The target was a thioesterase.

Target sequence: MTDRAYVDDGHCFACGPLNPDGLHLEFAPDGDDGVRAKIALPEKFQGWRGTAHGGIVMTLIDEAMAHACGRVGERGVTASMDLRFRAPVPLGEPLVVSATVRWKRRNVLGLDASIELADGTLLASAEGSFVSRGPLGKERYGIPDAV

Starting binder sequence: INAEPFLDGLAGLSFRDFLEAIGRLMTRVERADAAGEPPVLSEAGLEVVADRLTERADATDAAGELTPEEEEMHNDLVVRIKRMMMRERRRREQ

All structures and changes in binding described here were predicted by computer, and none was measured in an experiment.

## Candidate 1: A50L

Binder A50, on helix 3, lay against target R105 and formed a backbone hydrogen bond with it. Its replacement by leucine was predicted to be tolerated, with no clear change, and the starting design remained the template for further substitutions.

L50 still rested against target R105 but lacked the hydrogen bond. Binder T54 left target R106 to form a hydrogen bond with R105, while binder V78 lost its contact with R105 and binder K82 no longer sat close to that positive charge. These small shifts may have cancelled out.

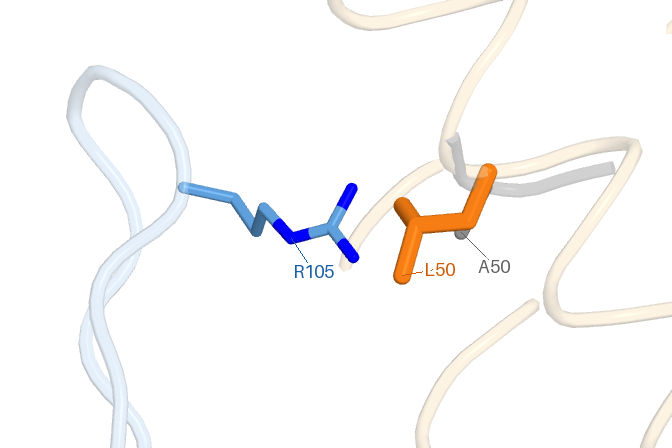
A50L beside target R105, with the old side chain in gray, the new one in orange and the target residue in blue. These views use one predicted model apiece and draw its polar contacts as dashes; the discussion ignores those that don't recur across predictions.

## Candidate 2: A57L

This candidate put leucine in place of binder A57, a helix 3 residue that only grazed target R106. The result was a large predicted loss. The binder could no longer be placed reliably on the target, so there were no new contacts to interpret. One possibility is that the space beside target R106 was too tight for a bulky side chain.

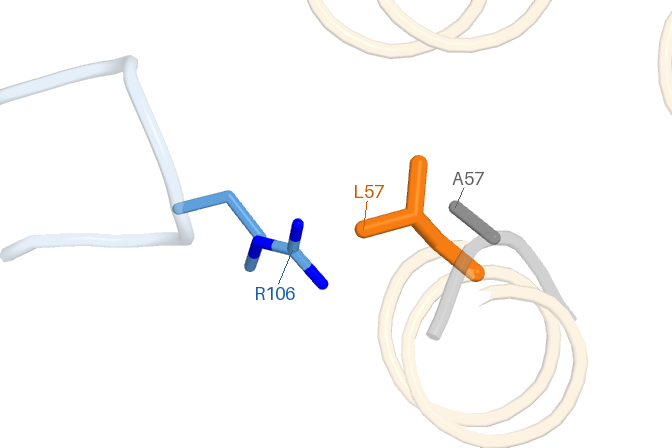
A57L and the neighbouring target residue R106.

## Candidate 3: E71Y

On helix 4, binder E71 formed a salt bridge with target R106. Changing it to tyrosine was predicted to be severely damaging, and no dependable bound arrangement emerged. Tyrosine removed a negative charge and added a large ring, so the missing salt bridge was a likely cause, though crowding could also have contributed.

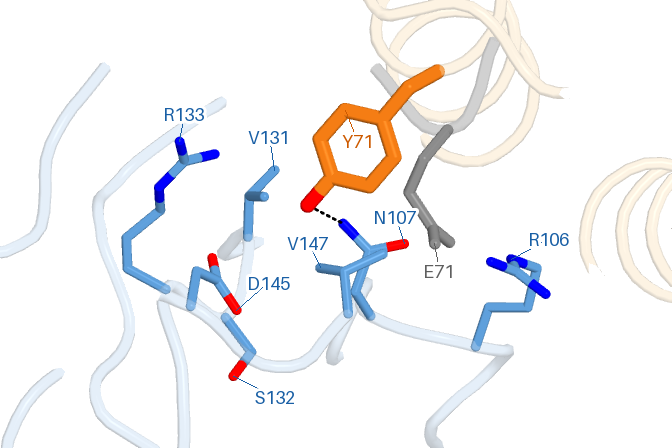
E71Y among target residues including R106, N107, V131 and R133.

## Candidate 4: R90E

Binder R90, on helix 4, made salt bridges with target D82 and E127, and also lay against the similarly charged target R84. Reversing its charge with glutamate gave a predicted loss.

E90 paired with target R84 but gave up both original bridges, and binder T54 exchanged its contact with target R106 for a hydrogen bond to R105. Pairing with the two acids was apparently worth more than turning the nearby repulsion into an attraction.

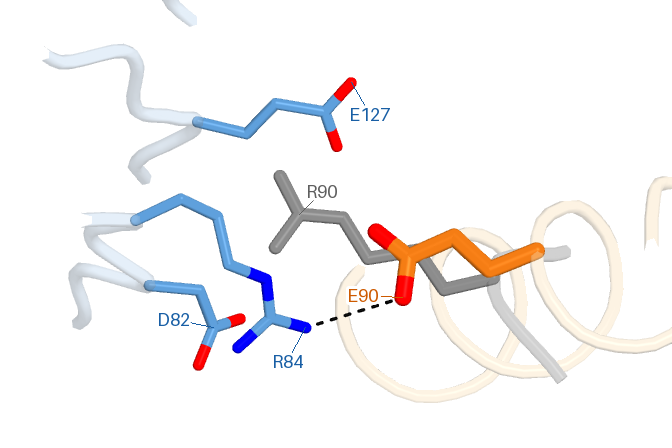
R90E with target D82, R84 and E127.

## Candidate 5: A57S

Serine replaced binder A57, at the edge of contact with target R106. The substitution was predicted to be neutral, and the template was kept. Like alanine, S57 only brushed that arginine. Set beside the leucine result, this suggested that the position could accept some polarity as long as the side chain stayed small.

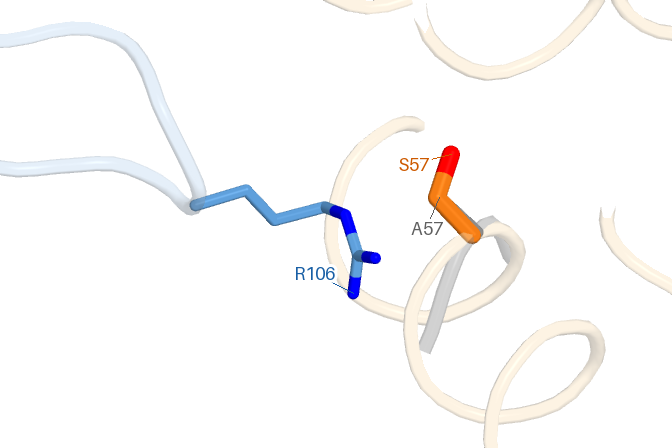
A57S next to target R106.

## Candidate 6: T54K

Binder T54, which rested against target R106 from helix 3, was changed to lysine. A large predicted loss followed, with no trustworthy placement of the binder. The likely difficulty was a long, positively charged side chain close to target R105 and R106, a pair that the binder engaged with several acidic residues.

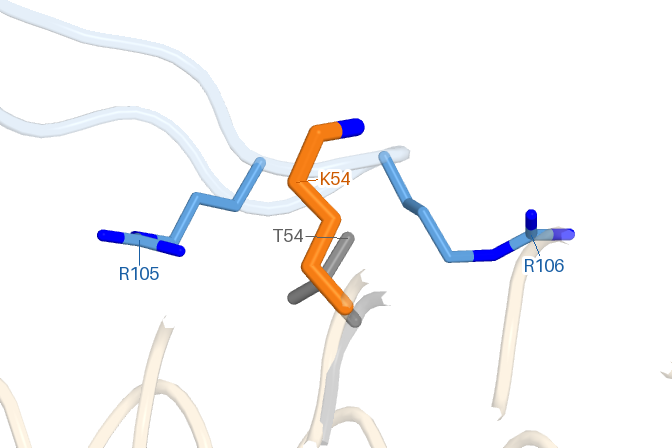
T54K, overlaid on the template's pose, with target R105 and R106.

## Candidate 7: A57E

Here glutamate took the place of binder A57 and its marginal contact with target R106. This was predicted to be highly damaging, and the complex was too uncertain for its contacts to be read. Although an acid could in principle pair with the arginine, glutamate resembled leucine in being much larger than alanine or serine, which again suggested a size limit.

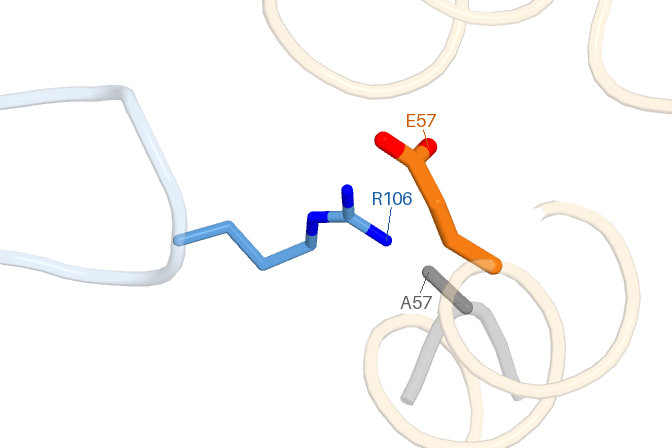
A57E near target R106.

## Candidate 8: R83A

Binder R83, on helix 4, made only glancing contact with target S80. Trimming it to alanine was predicted to be tolerated without a gain, so the substitution was not carried forward. A83 was just as marginal a neighbour of that serine, implying that neither the length nor the charge of the arginine had contributed much.

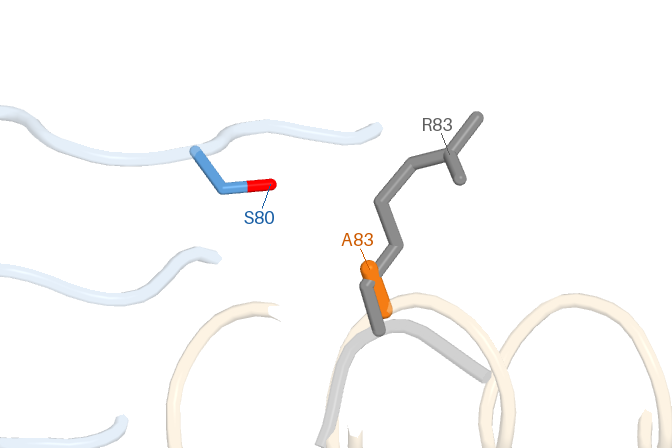
R83A beside target S80.

## Candidate 9: I1V, D61E and M86R

Three binder substitutions came together: I1V, D61E and M86R. I1 sat in a loop with no consistent target contact, D61 on helix 3 lay against target R106 and formed a salt bridge with it, and M86 on helix 4 rested on target D82. The combination was predicted to be advantageous and became the template.

V1 still made no lasting contact, and E61 kept the salt bridge without the close packing. R86 formed a salt bridge with target D82, made a hydrogen bond to S80 and lay against E127. Putting a positive charge on this acidic patch was a plausible source of the gain, but none of the three substitutions was tested alone.

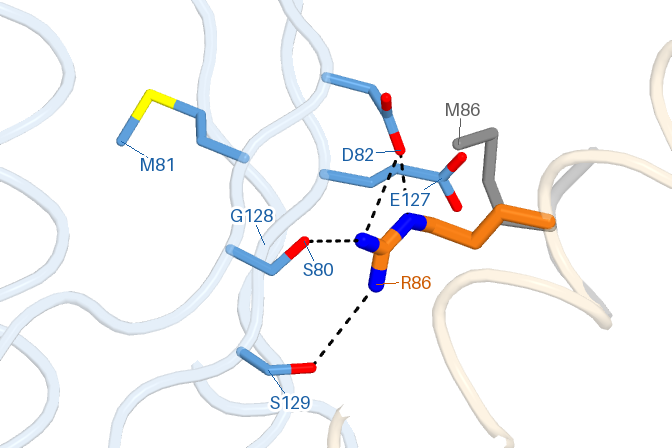
M86R with target residues including S80, D82, E127 and S129.

## Candidate 10: E72R

Binder E72, on helix 4, had no persistent contact with the target in the new template. Exchanging it for arginine produced a predicted loss.

R72 found no stable partner either. Elsewhere, binder E71 gained a hydrogen bond to target N107, and binder T54 lost contact with target R106. These contacts did not clearly explain the result, although longer-range repulsion from target R133 was a possibility.

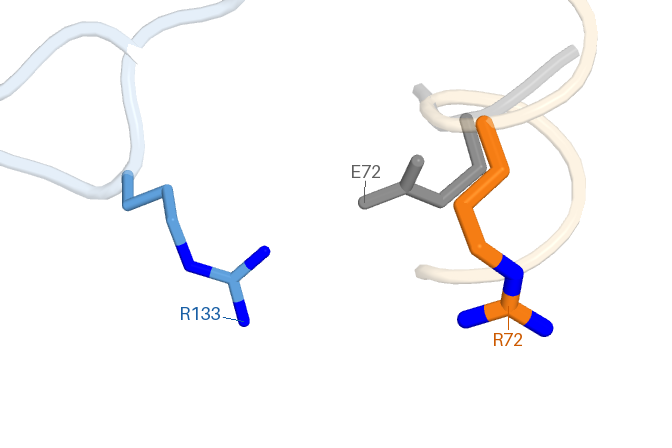
E72R and target R133.

## Candidate 11: E71A, V78T and R86F

This candidate combined E71A, V78T and R86F, all on binder helix 4. In the template, E71 paired with target R106, V78 nestled against target W103, R105 and V108, and R86 engaged target S80, D82 and E127. Together the substitutions were predicted to be strongly damaging.

A71 had no regular target contact, T78 kept target R105 and V108 but lost W103, and F86 retained only the packing against target E127. Binder R90 also lost its bridge to target D82, and binder T54 its contact with target R106. Weaker charge pairing and reduced hydrophobic contact could both have mattered, and the loss could not be assigned to one substitution.

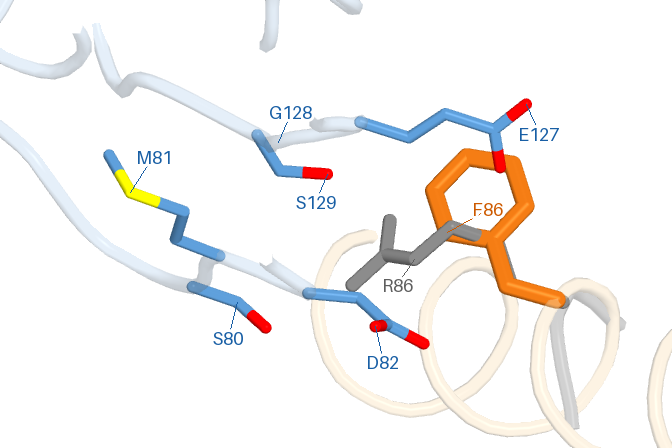
R86F with target residues including S80, D82, E127 and S129.

## Candidate 12: A57E in the updated template

A57E was introduced into the template carrying V1, E61 and R86, in which binder A57 sat directly against target R106. The outcome was a large predicted loss.

This time the contacts could be read, and E57 both touched target R106 and formed a salt bridge with it. However, binder E71 lost its own bridge to that arginine while gaining a hydrogen bond to target N107, and binder A50 lost its backbone hydrogen bond to target R105. The larger side chain seemed to have made its new interaction at the expense of existing ones.

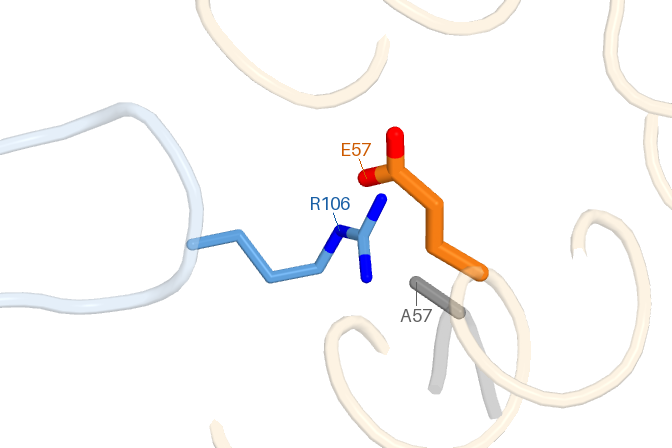
A57E in the updated template, beside target R106.

## Candidate 13: H74F

Binder H74, on helix 4, lay against target R106. Replacing it with phenylalanine brought a predicted gain, and this candidate became the template.

F74 kept that contact, while binder T54 moved from touching target R106 to forming a hydrogen bond with R105. A phenyl ring can cover the aliphatic part of an arginine or make a cation–π interaction with its charged end, and either might have suited this site better than the more polar histidine.

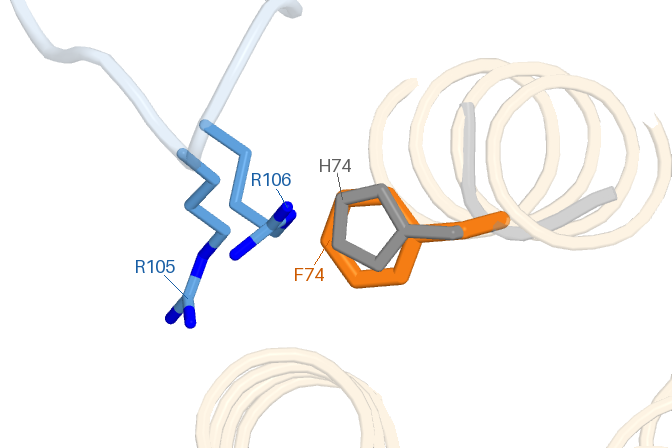
H74F with target R105 and R106.

## Candidate 14: K82A

Binder K82, on helix 4, leaned on target W103, with its positive charge close to target R105. Shortening it to alanine was predicted to be advantageous, and the substitution joined the template. A82 still touched the tryptophan but placed no charge near the arginine. The gain probably came from removing repulsion while preserving the nonpolar contact.

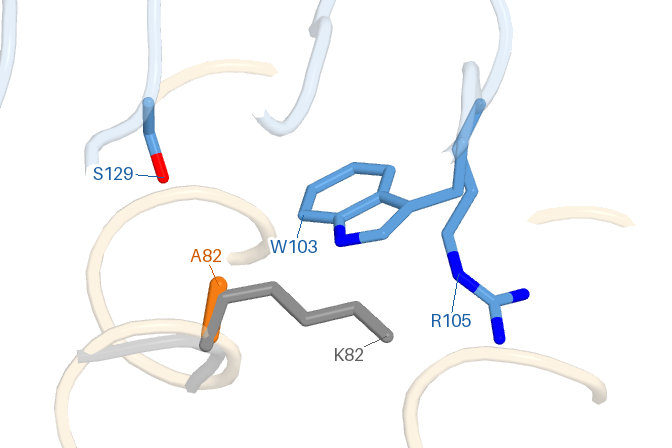
K82A with target W103, R105 and S129.

## Candidate 15: F74L

Leucine replaced binder F74, whose ring rested on target R106. The substitution was predicted to be damaging, so phenylalanine stayed.

L74 still contacted that arginine, and binder V79 gained a contact with target V108, but binder A50 lost its backbone hydrogen bond to target R105. Since phenylalanine had fared better than both histidine and leucine, the position appeared to prefer a side chain that was aromatic as well as nonpolar.

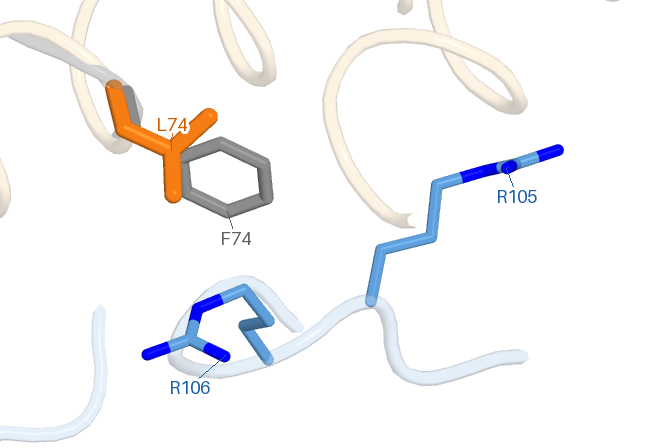
F74L with target R105 and R106.

## The resulting design

The best design was candidate 14, which carried I1V, D61E, H74F, K82A and M86R. It showed a large predicted gain over the starting binder, and its interface was modelled with confidence.

Final binder sequence: VNAEPFLDGLAGLSFRDFLEAIGRLMTRVERADAAGEPPVLSEAGLEVVADRLTERADATEAAGELTPEEEEMFNDLVVRIARMMRRERRRREQ

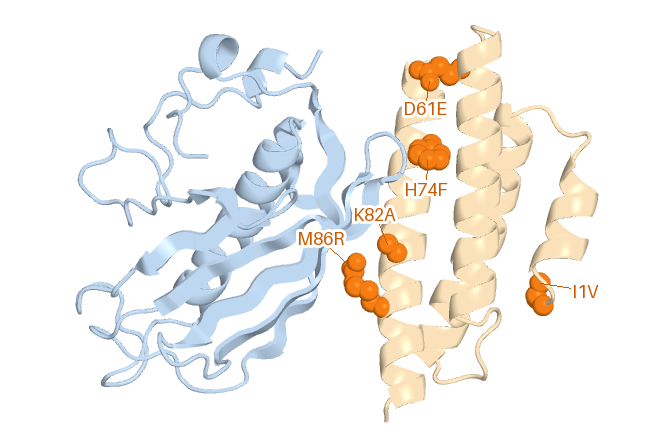
The whole final complex, with the target in pale blue, the binder in pale orange and the side chains that differ from the start as orange spheres.

## What the predictions favored

Binder helices 3 and 4 carried the interface. Around target R105 and R106, the predictions favored acidic partners: binder D51 for R105, and binder D58, E61 and E71 for R106. Phenylalanine at binder position 74 and a small residue at 57 completed this region, along with the backbone hydrogen bond from binder A50. Binder E72 paired with target R133 in the final model, which supported keeping an acid there too.

In the middle of helix 4, the best design used compact, uncharged side chains. Binder N75 met target V108 and V131, binder V78 and A82 both touched target W103, and binder V79 lay on target A79 and S129. Farther along, the preferred charge was positive, with binder R86, R89 and R90 facing the acidic patch of target D82 and E127. Support for several of these residues, including binder D51, D58, N75, V79 and R89, came from modelled contacts alone.

The predictions argued against positive charge at binder positions 54, 72 and 82, larger side chains at 57, leucine at 74, removal of the acid at 71 and charge reversal at 90. They also disfavored substitutions that made a new salt bridge at the cost of established ones.